# Minibinder mutations against a MoaD/ThiS family protein

A loop valine stands out at the binding site of this MoaD/ThiS family protein from a Deltaproteobacteria bacterium. The starting design, a helical minibinder of 67 residues, gathers side chains around it and covers the neighbouring strands. All structures and outcomes here are computed, and none has been confirmed by experiment.

Target: MWRSSWPTMTRSRKVKVKIKFFAGLRKFSPDGDGFGELSIEDDSTVADILKALKVPPEKPSIILINGVHGDRDSSINDGDTISVFPPVAGG

Starting design: SEIFKLFLAQLTEDEKREVQREAEKLGGVEDIYILAAAAVAKVVKDPKRREEINEKAMEEFEKMQGQ

Co-folded model of the target and the binder:
Amino acid sequence: MWRSSWPTMTRSRKVKVKIKFFAGLRKFSPDGDGFGELSIEDDSTVADILKALKVPPEKPSIILINGVHGDRDSSINDGDTISVFPPVAGG
Amino acid sequence: SEIFKLFLAQLTEDEKREVQREAEKLGGVEDIYILAAAAVAKVVKDPKRREEINEKAMEEFEKMQGQ
Repeated sequence: MWRSSWPTMTRSRKVKVKIKFFAGLRKFSPDGDGFGELSIEDDSTVADILKALKVPPEKPSIILINGVHGDRDSSINDGDTISVFPPVAGG
Repeated sequence: SEIFKLFLAQLTEDEKREVQREAEKLGGVEDIYILAAAAVAKVVKDPKRREEINEKAMEEFEKMQGQ
């Protein structure tokens, strides 16, 4: 059956995530209070979320996902909480 | 380190001992906040409690910095 190789039509799925910004990064939230809730494509990464919120891609940031260290390339799941902190050098 | 103490202040005595032990194993991490969060994650398994610990540690640290 030659048609078995046709691409399956994919359904776009949205996931809801909470994002929290801390310290001097609070300004990147929608209201500047450090909190946001986003509906975004289920194949999105943390980088996609930060881009949507206009965080510069080179801005040094510590990324925690549900309390576990991640990075900008990390995948997200529905209900995830993503917390973004400035780096803390030494001490 | 000051920020590491802020993580420890939120733990039971047993948890402090385990986190300190895990942090020694991890070593070599450039950012002390990342080291502390990773060590706590090895010991505290509840995601909500991890988030609360991490967030409070940063909030208290920023108060100390006057920022």

Every mutation is in the binder. Each mutant is built from and compared with the reference, the best design so far.

## p.Tyr33Asp, p.Arg50Lys and p.Glu55His

Predicted affinity falls sharply with these mutations. In the reference, Tyr33 lies against target Ile62, Phe85 and Val88, Arg50 meets target Gly67 and Val68, and Glu55 forms a salt bridge with target Lys20. The model cannot place the mutant reliably. Putting a charge on a hydrophobic patch and removing an ion pair may both hurt.

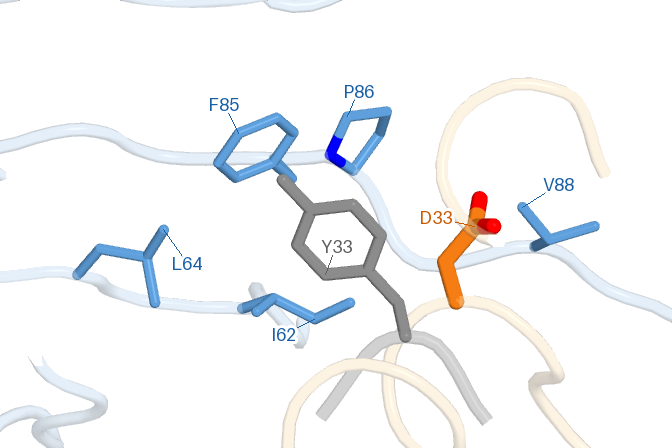
Binder p.Tyr33Asp near target Ile62, Phe85 and Val88, with the old side chain gray, the new one orange and target residues blue. These views use one predicted model apiece and draw its polar contacts as dashes; some don't hold up in repeat predictions, and the text doesn't count them.

## p.Ile3Asn and p.Met58Tyr

This pair underperforms in silico, and its position on the target is uncertain. Binder Ile3 and Met58 originally touch target Val88, with Met58 also reaching target Phe22 and Phe85. Asparagine may be too polar here, or tyrosine too bulky to replace flexible methionine.

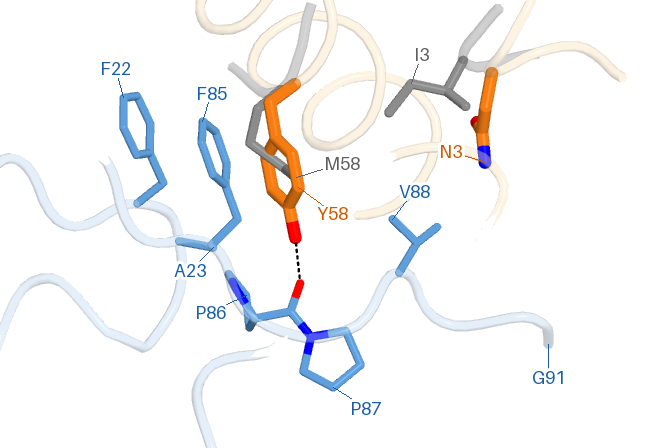
Binder p.Met58Tyr and p.Ile3Asn with target Phe22, Phe85 and Val88.

## p.Ile3Asp, p.Asp31Met and p.Phe61Ile

By the model, this mutant is far less likely to bind. The original residues all contact target Val88, and binder Asp31 hydrogen-bonds to its backbone, a role methionine's side chain is ill suited to. No dependable complex emerges, so a loosened hold on that loop is only an inference.

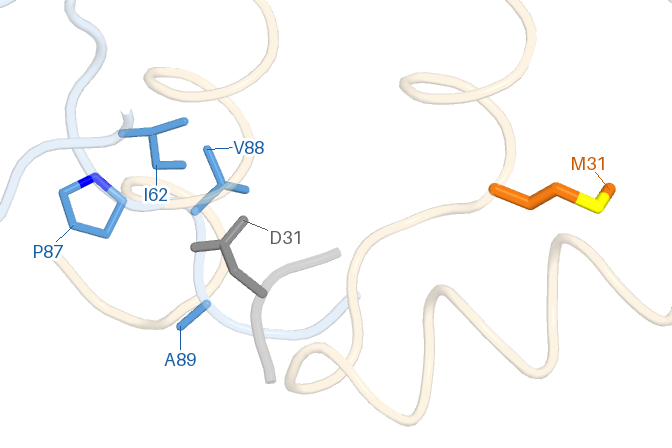
Binder p.Asp31Met, overlaid on the reference pose, near target Val88 and Ala89.

## p.Tyr33Leu, p.Glu51Met and p.Glu62Lys

The combination underperforms heavily in silico. It removes the ring lying on target Ile62, Phe85 and Val88, along with the acids beside target Asn66, Thr81 and Ala23. Reduced packing or a more positive surface could be responsible, but the new contacts are too uncertain to read.

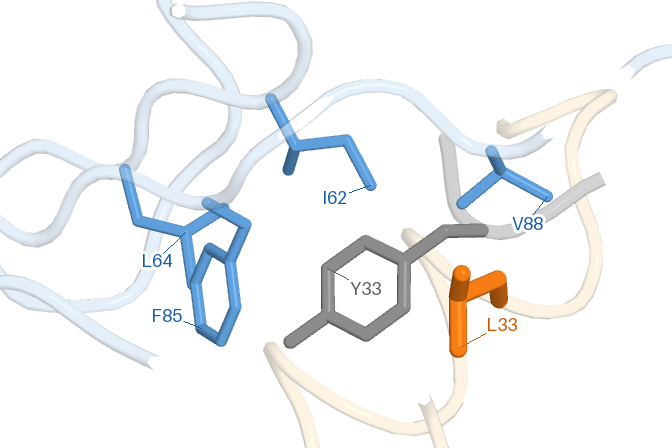
Binder p.Tyr33Leu facing target Ile62, Leu64, Phe85 and Val88.

## p.Ile32Ala and p.Asn54Pro

Predicted affinity rises, and both mutations enter the reference. Binder Ile32 only grazes the target, and Ala32 has no lasting contact. Pro54 keeps the packing against target Leu64 but gives up asparagine's hydrogen bond to the target Gly67 backbone.

Nearby, binder Glu51 trades target Asn66 for a salt bridge with target Lys20, Glu55 gains a hydrogen bond to target Ser83, and Arg50 leaves target Val68. The binder's fourth helix may be seated better, though neither mutation can be credited alone.

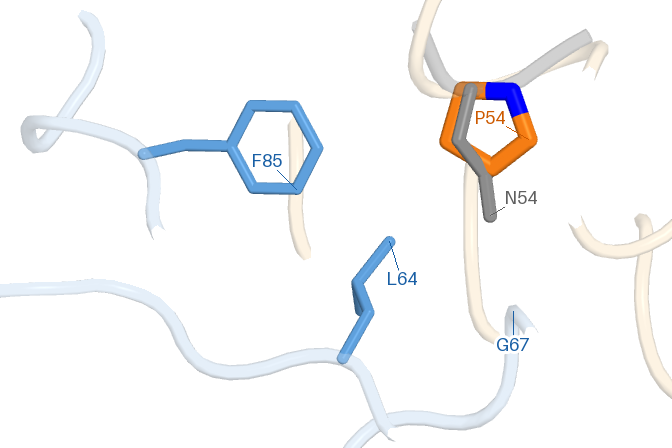
Binder p.Asn54Pro beside target Leu64, Gly67 and Phe85.

## p.Ile34Val, p.Met58Ile and p.Glu59Lys

Together these bring a steep fall in predicted affinity. In the reference, Ile34 touches target Ile62 and His69, Met58 touches target Phe85, and Glu59 touches target Phe22. Branched isoleucine may fit poorly at 58, or the charge reversal may be costly; without a trustworthy complex, the cause stays open.

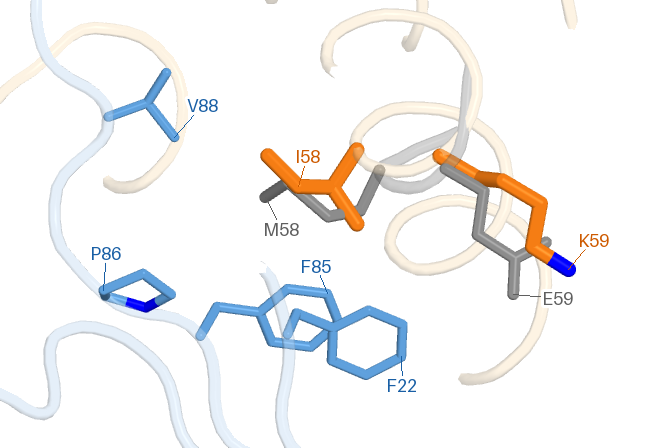
Binder p.Met58Ile and p.Glu59Lys near target Phe22 and Phe85.

## p.Ala41Tyr and p.Glu55Asp

The model rates this pair much less likely to bind and finds no convincing placement. Binder Ala41 just brushes target Gly67, where tyrosine could crowd the loop. Aspartate keeps the charge of Glu55 but is one carbon shorter, perhaps too short to reach target Lys20 and Ser83.

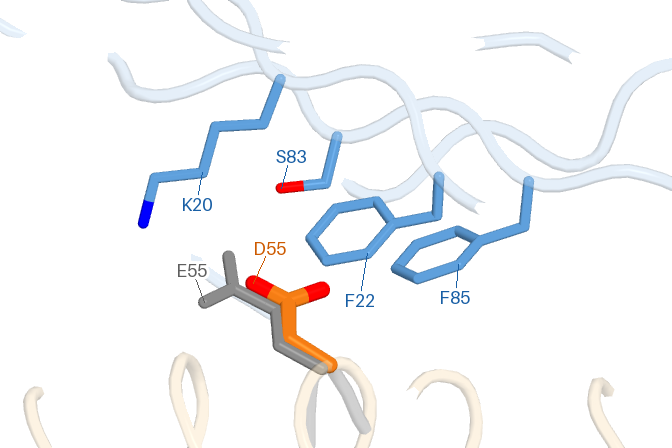
Binder p.Glu55Asp, overlaid on the reference pose, with target Lys20 and Ser83.

## p.Tyr33Phe

This single mutation far outperforms the reference in silico and is carried forward. The ring, on the binder's third helix, keeps target Ile62, Phe85 and Val88 and adds target Leu64. Only a hydroxyl is removed, which suggests that this hydrophobic patch prefers a ring with no polar group to bury.

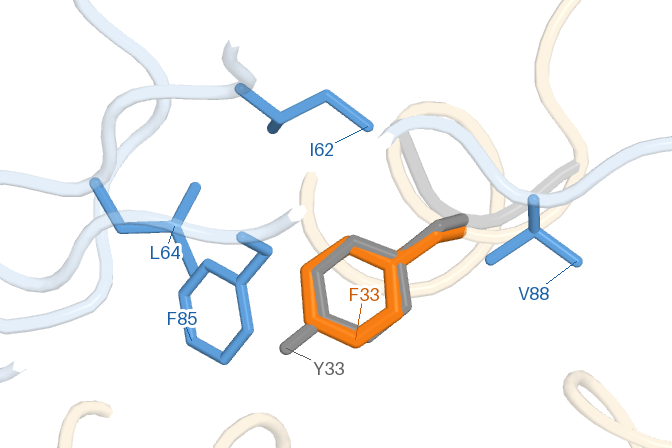
Binder p.Tyr33Phe among target Ile62, Leu64, Phe85 and Val88.

## p.Glu2Met, p.Lys56Arg and p.Phe61Tyr

Predicted affinity is essentially unchanged, so the reference stands. Binder positions 2 and 56 make no consistent target contact before or after, and Tyr61 rests on target Val88 as phenylalanine does.

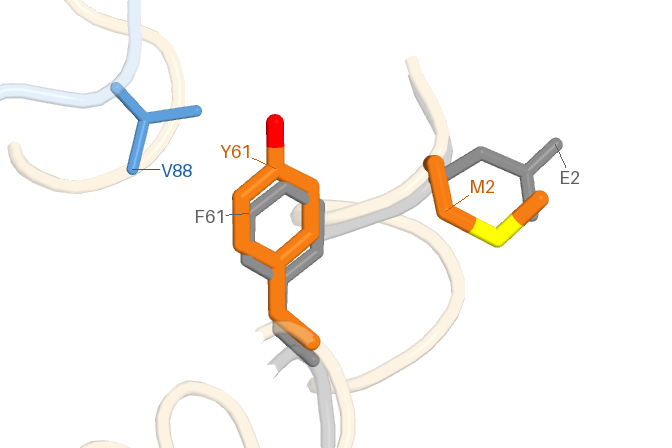
Binder p.Phe61Tyr and p.Glu2Met with target Val88.

## p.Arg50Phe, p.Glu55Lys and p.Glu62Arg

In silico, this mutant underperforms by a wide margin. Reference Arg50 touches target Gly67, while Glu55 and Glu62 form salt bridges with target Lys20 and Arg26, respectively. The new arrangement is unresolved, but positive side chains facing those basic residues would probably be repelled.

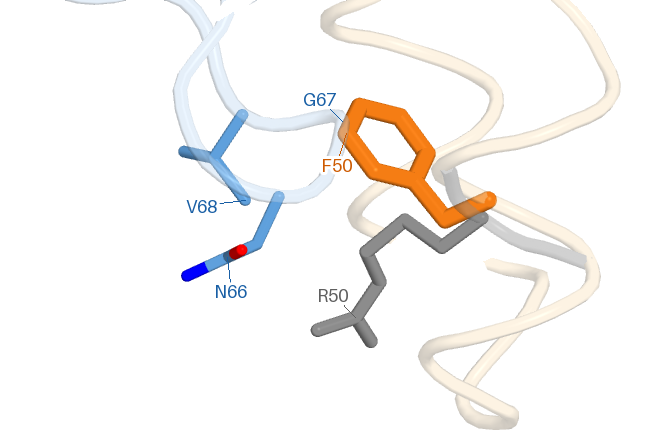
Binder p.Arg50Phe, overlaid on the reference pose, near target Asn66, Gly67 and Val68.

## p.Phe61Tyr

Alone, this mutation leaves predicted affinity about level and is not kept. Either ring meets target Val88, and binder Asp31 gains packing there without evident benefit. A hydroxyl appears better tolerated here than at binder position 33.

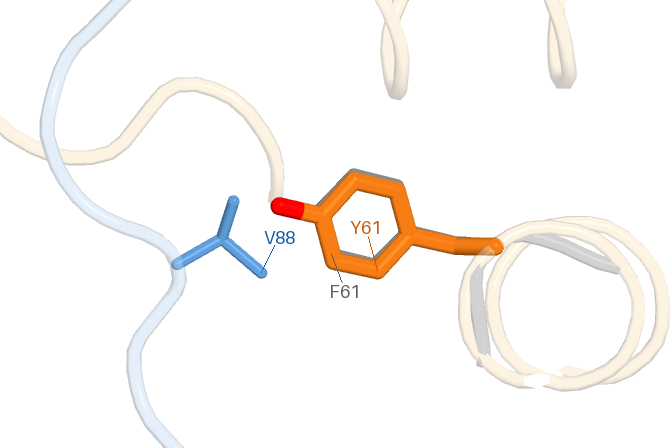
Binder p.Phe61Tyr next to target Val88.

## p.Ile34Ser, p.Glu51Arg and p.Glu62Leu

Binding becomes far less likely, by the model. Small, polar Ser34 hardly reaches target Ile62 and His69. Arg51 puts a like charge beside target Lys20 in place of a salt bridge, and Leu62 keeps target Ala23 but cannot pair with target Arg26. Binder Asp31 also loses its hydrogen bond to target Val88. Any of these losses may contribute.

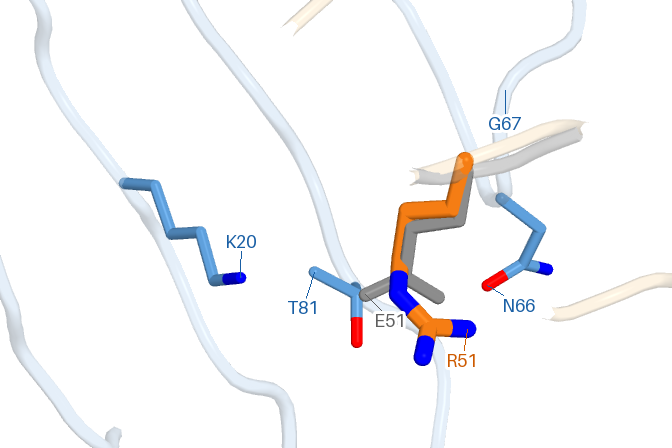
Binder p.Glu51Arg near target Lys20 and Thr81.

## p.Gly28Pro and p.Phe61Tyr

The pair roughly ties with the reference in silico and is set aside. Binder loop position 28 has no regular target partner as either glycine or proline, and Tyr61 again preserves the contact with target Val88.

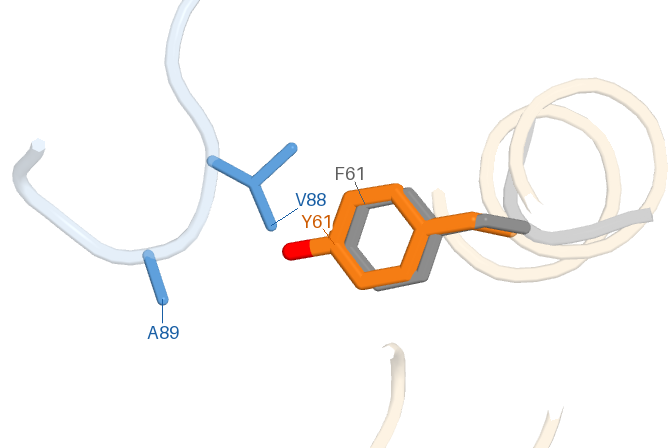
Binder p.Phe61Tyr beside target Val88 and Ala89.

## p.Ile34Val, p.Ala38Lys and p.Lys63Arg

This mutant is more likely to bind, by the model, and becomes the reference. Val34 retains target Ile62 and His69, Lys38 reaches target His69 where alanine does not, and position 63 still forms no stable contact. Binder Asp31 adds packing on target Ile62 and a hydrogen bond to the target Ala89 backbone. The broader interface plausibly explains the gain, though no mutation is isolated.

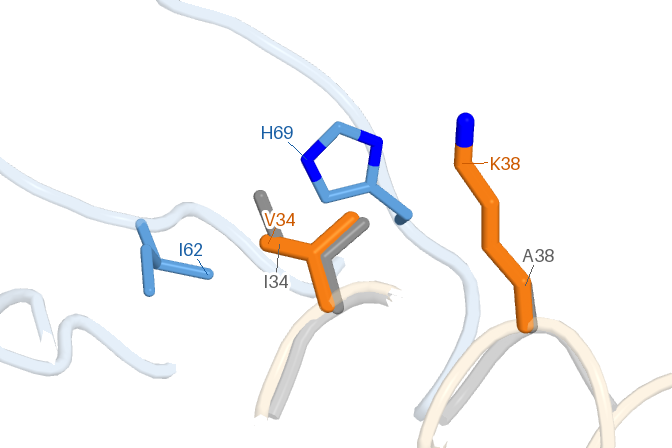
Binder p.Ile34Val and p.Ala38Lys with target Ile62 and His69.

## p.Ala37Gly, p.Lys38Gln and p.Glu62Met

A large fall in predicted affinity follows. Gln38 still touches target His69, but Gly37 loses alanine's packing on target Leu64, and Met62 keeps target Ala23 without the bridge to target Arg26. Binder Phe33 also loses target Leu64, and Asp31 loses its newest contacts. Glycine may additionally loosen the third helix.

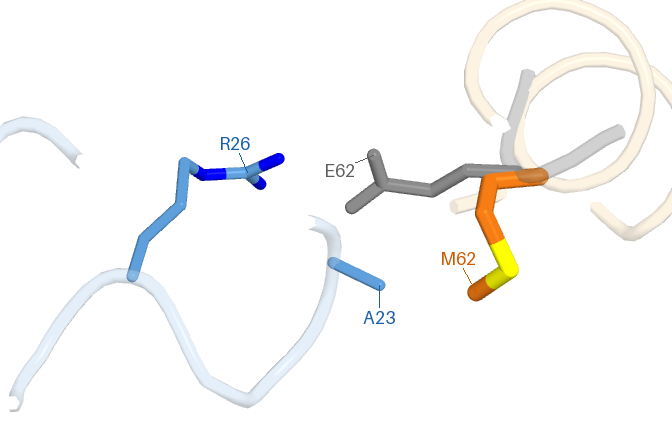
Binder p.Glu62Met near target Ala23 and Arg26.

## p.Ile3Met and p.Glu55Phe

These mutations underperform markedly in silico. Met3 maintains contact with target Val88. Phe55 meets target Phe22, Phe35 and Phe85 but forfeits the bonds to target Lys20 and Ser83, while binder Asp31 loses target Ile62 and Ala89. Aromatic packing apparently cannot make up for the polar pairing.

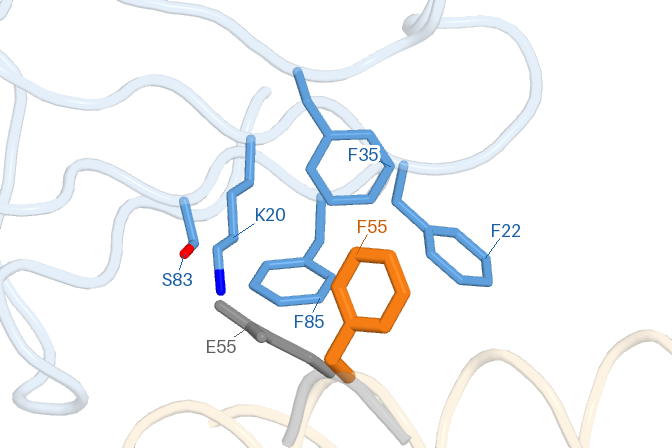
Binder p.Glu55Phe among target Lys20, Phe22, Phe35, Ser83 and Phe85.

## The final design and what the target favors

The best design carries p.Ile32Ala, p.Tyr33Phe, p.Ile34Val, p.Ala38Lys, p.Asn54Pro and p.Lys63Arg. It far outperforms the starting design in silico, with a confidently modelled interface.

Final design: SEIFKLFLAQLTEDEKREVQREAEKLGGVEDAFVLAAKAVAKVVKDPKRREEIPEKAMEEFERMQGQ

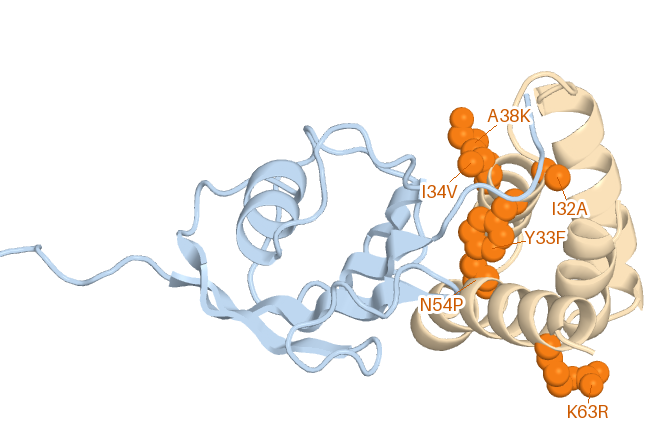
The final complex, with the target pale blue, the binder pale orange and side chains that differ from the start as orange spheres.

The predictions favor a hydrophobic centre flanked by acids. The clearest preference is phenylalanine over tyrosine at binder position 33, facing target Ile62, Leu64, Phe85 and Val88. Binder Val34, Ala37, Pro54 and Met58 extend the nonpolar packing, and Lys38 reaches target His69. Around target Val88, the favored binder has hydrophobic Ile3, either phenylalanine or tyrosine at 61, and Asp31 bonding to the loop backbone.

Glutamates are favored at binder positions 51 and 55, opposite target Lys20, and at 62, opposite target Arg26. The predictions argue against reversing or removing these charges, shortening Glu55, replacing Asp31 or Met58, and putting polar residues or glycine into the hydrophobic centre. These cautions come from combined mutations, so each is less certain than the preference at position 33.